The target is an enamine/imine deaminase. The site is one face of a helical stretch and the loops beside it, and the binder is a helical minibinder of 71 residues. All structures and outcomes here come from a computational model, so read them as plausible predictions that nobody has measured.

Target sequence: MAITLVNPSGLPEIGAYRQVSVATGSKLVFIAGQVAWDAEGTTVGAGDLAAQVEQCYVNVGTALGAVGGTFEDVAKLTVYVVDWTPEKMPQFMEGVTRAAARLGTTPVAPGTLVGVAALDIPDHLVEVEATAVLDS

Starting binder: MTEKEREEMQRKILAIAKEVVDRYEEEAKTDENARNLVLNLGSFLEMYAREYEIDSDEYKDLLARINAFKN

This is the structural model for those sequences.
């Protein structure tokens, strides 16, 4: 079992993610930050944060699949959102939920979400960076 | 934060949260992912209500709709 998830008693229980992951395995997998584009590099969901979040998570899933993993192997996620404000949380959560349906698993790894001024191009509203661990 | 800025944030938070609940409420009756989305929105809505002092009837009604899924 590569990943064990922990919610320690001294921290709040959050339904959307777990506070700690403990990963054991022989392979560390570092996935480049994924922006909302298709295989041809064309932006998906322009102006639509939920659609872009969905695509970023699906792209992380694609990267994991290429090395024999799934989101169950993810130890940590970091999410960068252009001009984050609190009212964007429902759209973010909607995008993750839509991705979970397509991926067949719910991403609950420990997460960091931070606002940024810009990403690589103005059309990209969100970037998702993942680290995973595989048994072998 | 000014009173006007606070009121605008309250309105935005409620409007967007309601839009997502409206979209997924029926699906949440039978789909675990949709149910989790609606319930997780409730948790964040309560947190933001404390931060932005949201205490309107609209908030209370929305939270009641969400909490119906806790059973």
């Amino acid at each position: 079992m590569a990943i064990t998830l922990v919610n320690p008693s001294g921290l709040p229980e959050i339904g959307a993610y777990r506070q700690v992951s403990v990963a054991t395995g022989s392979k560390l997998v570092f996935i480049a930050g994924q922006v909302a584009w298709d295989a041809e590099g064309t932006t998906v969901g322009a102006g639509d944060l939920a659609a872009q979040v969905e695509q970023c998570y699906v792209n992380v899933g694609t990267a994991l699949g290429a090395v024999g993993g799934t989101f169950e192997d993810v130890a940590k996620l970091t999410v960068y959102v252009v001009d984050w404000t609190p009212e964007k949380m429902p759209q973010f959560m909607e995008g993750v939920t839509r991705a979970a349906a397509r991926l067949g698993t719910t991403p609950v790894a420990p997460g960091t979400l931070v606002g940024v001024a810009a990403l690589d191009i103005p059309d990209h509203l969100v970037e998702v960076e993942a680290t995973a661990v595989l048994d072998s | 934060m000014t009173e006007k800025e606070r009121e605008e944030m309250q309105r935005k938070i409620l409007a967007i949260a309601k839009e997502v609940v409206d979209r997924y409420e029926e699906e949440a009756k039978t789909d675990e992912n949709a149910r989790n989305l609606v319930l997780n929105l409730g948790s964040f809505l309560e947190m933001y209500a404390r931060e932005y002092e949201i205490d309107s009837d609209e908030y209370k009604d929305l939270l009641a709709r969400i909490n119906a899924f806790k059973n």

Each variant is built on the current lead, initially the starting binder, and compared with it. The first changes Ile16 to Leu in the binder's first helix, where isoleucine rests against the target's Glu87, Pro90 and Gln91. This is likely a setback. The model cannot place the variant reliably, but since the two side chains are similarly greasy, shape may matter here.

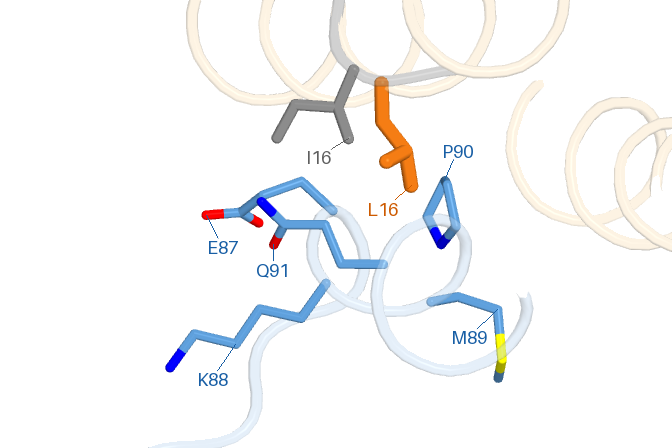
Ile16 to Leu, overlaid on the lead's pose, with the old side chain gray, the new one orange, and target residues including Glu87, Pro90 and Gln91 blue. Dashes in these pictures mark polar contacts in a single prediction; the text counts only contacts that most of the models share.

Asn33 to Thr, in the second helix, replaces a residue that hydrogen bonds to the target's Thr106. Predicted binding heads downward. No dependable pose emerges, though threonine's branching close to the backbone may suit this helical position poorly.

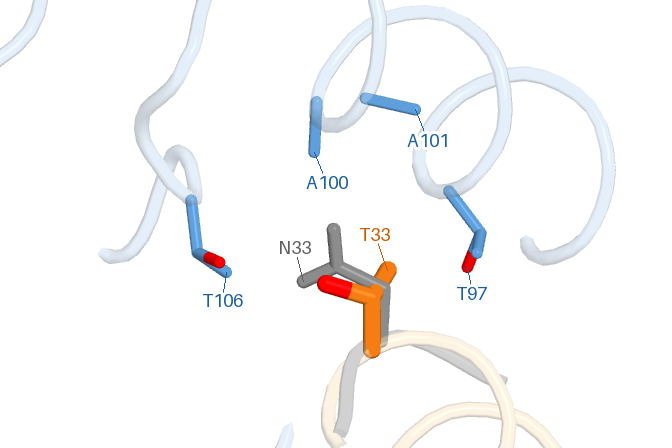
Asn33 to Thr, overlaid near the target's Thr97, Ala100, Ala101 and Thr106.

Val20 to Ser changes a first-helix residue lying against the target's Pro90. This binder should bind less avidly than the current lead. Its placement is uncertain, but a small polar group probably makes a poor cover for proline's nonpolar ring.

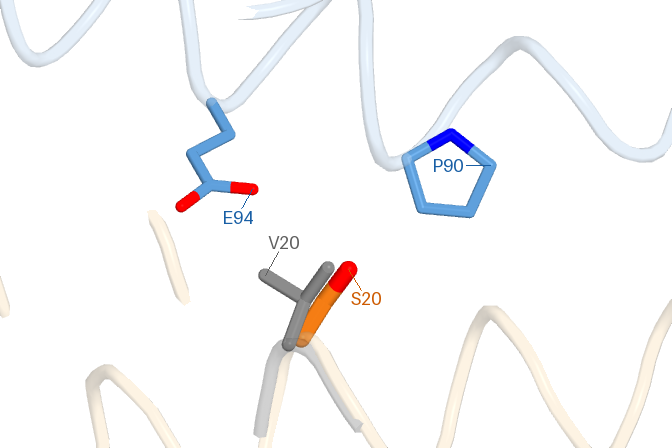
Val20 to Ser, overlaid near the target's Pro90 and Glu94.

Leu41 to Tyr alters a second-helix contact with the target's Pro90 and Met93. The computed verdict is that it destabilizes binding. Without a trustworthy pose, one can only guess that the hydroxyl sits badly against this nonpolar patch.

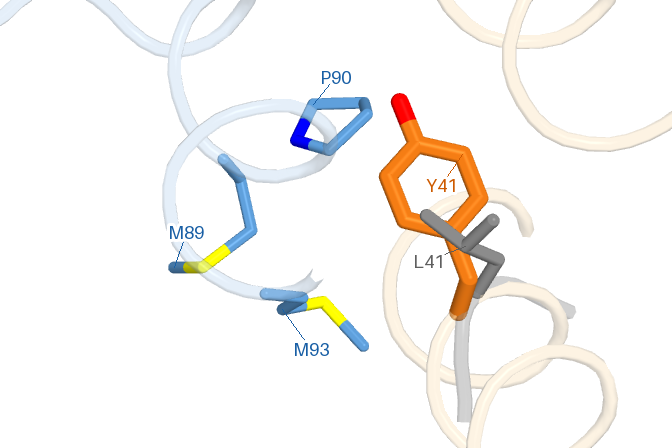
Leu41 to Tyr, overlaid near the target's Met89, Pro90 and Met93.

Phe44 to Asn, a turn further along, replaces a ring that leans on the target's Met89 and Met93. Binding is presumably reduced. The new contacts are unclear, but methionines pack well against aromatic rings, and a short amide is probably a weak substitute.

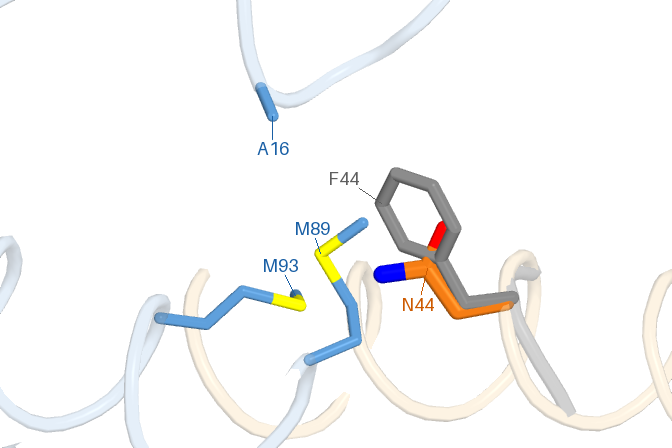
Phe44 to Asn, overlaid near the target's Ala16, Met89 and Met93.

Leu37 to Ser changes the second-helix residue spanning the target's Met93, Glu94 and Thr97. It is likely a setback. The model settles on no clear arrangement, though serine would be expected to leave much of that surface uncovered.

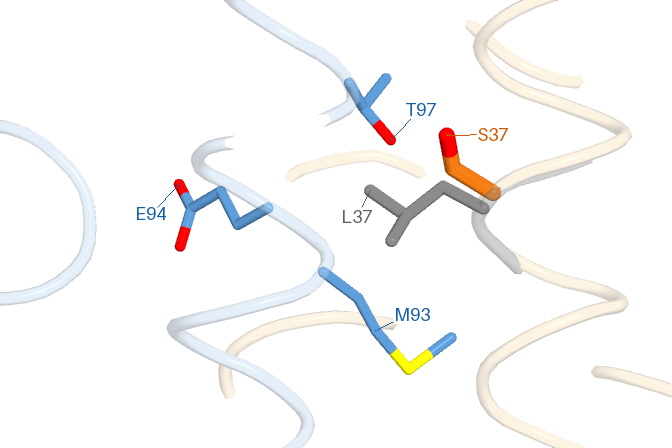
Leu37 to Ser, overlaid near the target's Met93, Glu94 and Thr97.

Leu41 to Trp returns to the leucine facing the target's Pro90 and Met93. Predicted binding moves in neither direction, and the edit is not kept. Size alone therefore seems not to explain the tyrosine result, although no reliable pose shows how tryptophan would fit.

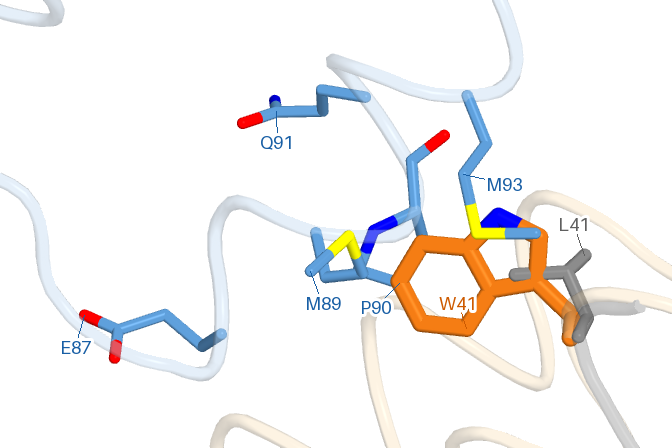
Leu41 to Trp, overlaid near the target's Met89, Pro90 and Met93.

Leu37 to Ile reshapes the side chain over the target's Met93, Glu94 and Thr97. The variant should bind about as avidly as the current lead, which stays. The pose is again uncertain, but the contrast with serine suggests that nonpolar bulk matters more than exact branching.

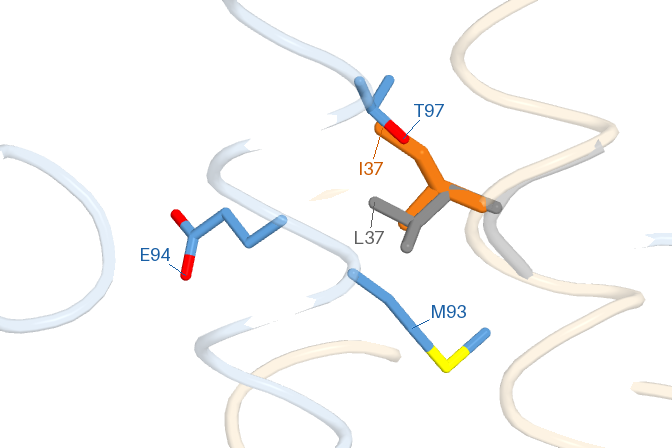
Leu37 to Ile, overlaid near the target's Met93, Glu94 and Thr97.

The next variant combines Ile13 to Arg, Arg23 to Met and Ala34 to Glu. In the first helix, Ile13 touches the target's Glu87 and Arg23 forms a salt bridge with its Glu94, while Ala34 in the second has no consistent partner. The combination is predicted to destabilize binding. Losing the salt bridge is a plausible cause, but there is no dependable pose and no edit can be singled out.

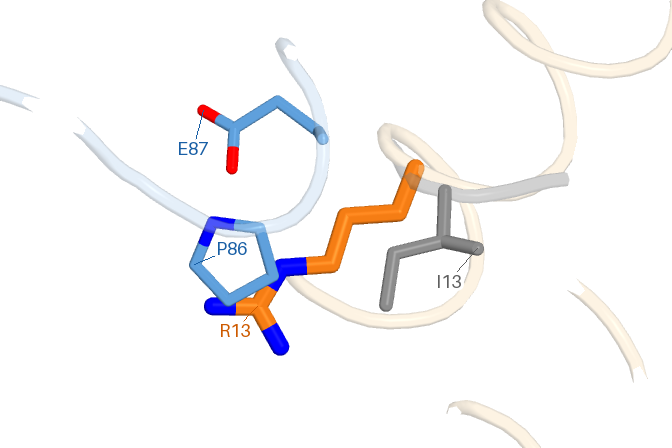
Ile13 to Arg, overlaid near the target's Pro86 and Glu87.

Ile16 to Ser shrinks the residue against the target's Glu87, Pro90 and Gln91. With this edit, predicted binding is greatly enhanced, and the variant becomes the current lead. Ser16 still touches Glu87 and Pro90 and adds a hydrogen bond to the Glu87 backbone, while the binder's Asn40 leaves the target's Gly15. Given the leucine result, this spot probably favors a small residue that can approach the backbone and bond to it.

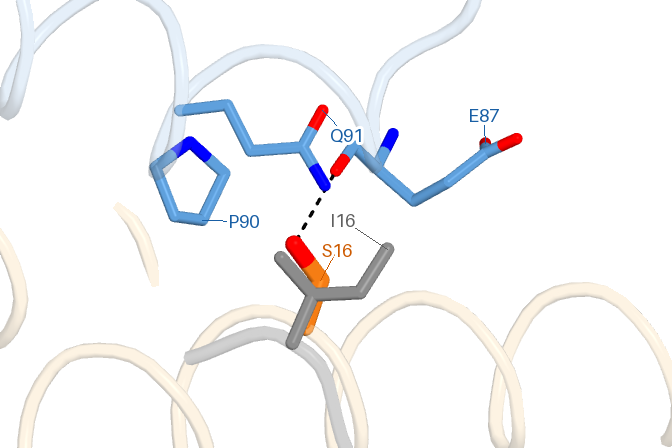
Ile16 to Ser beside the target's Glu87, Pro90 and Gln91.

Lys12 to Tyr, Arg23 to Tyr and Leu37 to Thr come together. Lys12, in the first helix, touches the target's Glu87, Arg23 pairs with its Glu94, and Leu37 covers its Met93, Glu94 and Thr97. This is likely a large setback. The variant cannot be placed with confidence. Removing positive charges near glutamates and trimming a nonpolar contact could both contribute.

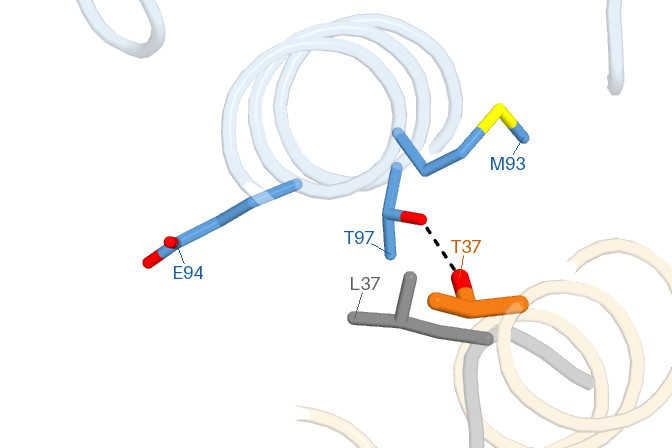
Leu37 to Thr beside the target's Met93, Glu94 and Thr97.

Ser43 to Glu changes a second-helix residue with no lasting target contact. Predicted binding heads upward, and the edit is carried forward. Glu43 hydrogen bonds to the backbone of the target's Gly15, and the binder's Asn40 now meets the target's Ala16. The longer side chain apparently reaches a loop that serine could not, where a carboxylate can accept a bond from a backbone NH.

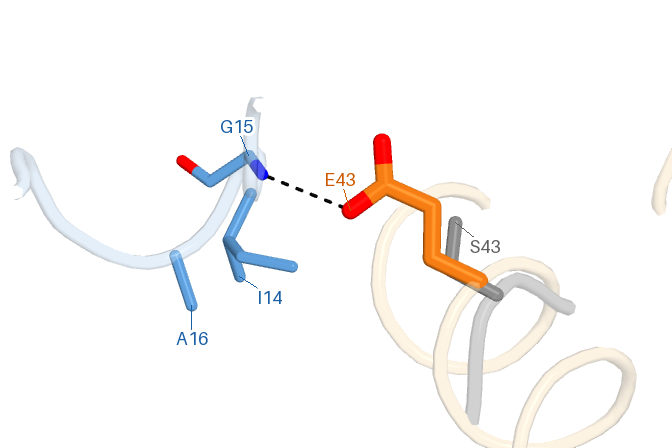
Ser43 to Glu beside the target's Ile14, Gly15 and Ala16.

Arg23 to Lys swaps the residue that lies against the target's Glu94 and pairs with its charge. This binder should bind about as avidly as the current lead, so arginine stays. Lysine keeps the salt bridge but sits near the target's like-charged Arg98. Elsewhere, the binder's Ile13 gains the target's Pro86, and Phe44 trades the target's Pro90 for Ile14 and Met93. Either positive side chain seems adequate.

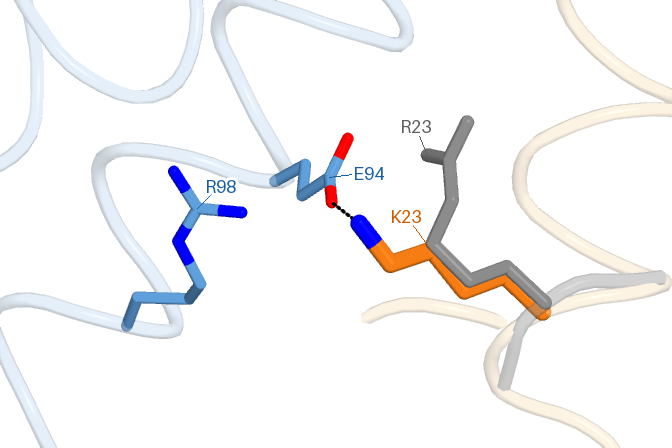
Arg23 to Lys beside the target's Glu94 and Arg98.

Ala17 to Val, Asn33 to Leu and Tyr48 to Ala are made together. Ala17, in the first helix, only grazes the target's Pro90, and Asn33 now just brushes its Thr97, Ala100, Ala101 and Thr106. Tyr48, in the second helix, rests on the target's Pro86. The computed verdict is stabilizing for binding, and all three edits join the current lead.

Val17 sits against Pro90, Leu33 covers Ala100 and Ala101, and Ala48 makes no regular contact. The target's Met93 now touches the binder's Asn40 in place of Leu41. Better nonpolar coverage may outweigh the lost tyrosine contact, but the individual contributions cannot be separated.

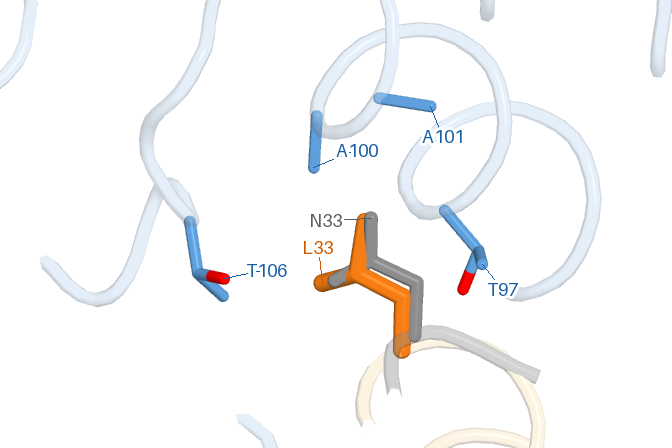
Asn33 to Leu beside the target's Thr97, Ala100, Ala101 and Thr106.

Ile13 to Tyr enlarges a residue touching the target's Glu87. Binding is presumably reduced. Tyrosine reaches both Pro86 and Glu87 on the target, but the binder's Tyr52 loses Pro86 and Arg23 no longer packs against Glu94. Phe44 also shifts from the target's Pro90 to Ile14 and Met93. The ring may gain its contact at its neighbors' expense.

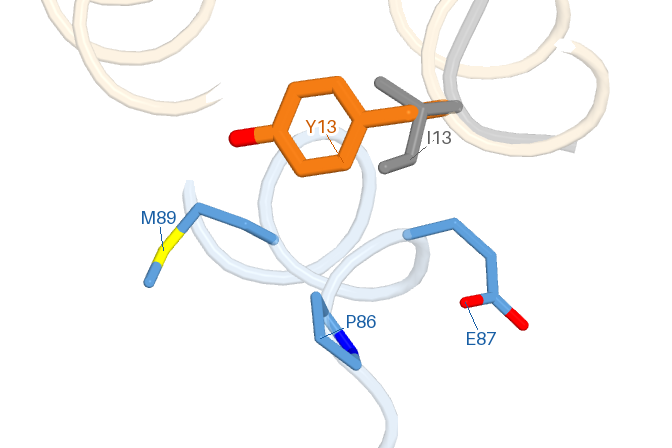
Ile13 to Tyr beside the target's Pro86, Glu87 and Met89.

Leu41 to Tyr is tried on the current lead, where leucine touches the target's Pro90. It is likely a large setback. Tyr41 contacts the target's Pro90 and Met93 and hydrogen bonds to the Pro90 backbone. However, the binder's Ser16 comes off Pro90 while gaining a bond to the target's Gln91, and Arg23 loses its packing against Glu94. Accommodating the hydroxyl may disturb the first helix by more than the new bonds repay.

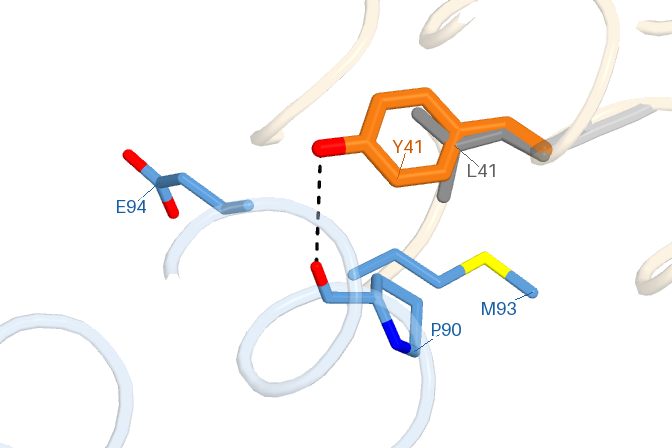
Leu41 to Tyr beside the target's Pro90, Met93 and Glu94.

The best design overall carries Ile16 to Ser, Ala17 to Val, Asn33 to Leu, Ser43 to Glu and Tyr48 to Ala. It is predicted to bind far better than the start, with a confidently modelled interface.

Final binder: MTEKEREEMQRKILASVKEVVDRYEEEAKTDELARNLVLNLGEFLEMAAREYEIDSDEYKDLLARINAFKN

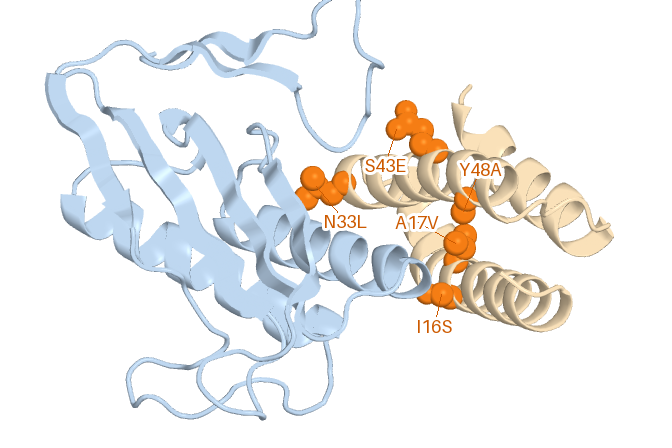
The final complex, with the target pale blue, the binder pale orange, and side chains that differ from the start as orange spheres.

For this target, the predictions favor a nonpolar face over its Met89, Pro90 and Met93, supplied by the binder's Val20, Leu41, an aromatic Phe44, and Leu or Ile at 37. Around that face they favor polar groups that reach the target's backbone, above all a small Ser16 at Glu87, and also Glu43 at Gly15. Arg or Lys at binder position 23 pairs with the target's Glu94, which also accepts a hydrogen bond from the binder's Tyr24. Val17, Leu33 and Ala48 are supported as a set.

The predictions argue against small polar residues at binder positions 20, 37 and 44, Leu at 16, Thr at 33, and Tyr at 13 or 41, where new contacts appear to come at the cost of existing ones.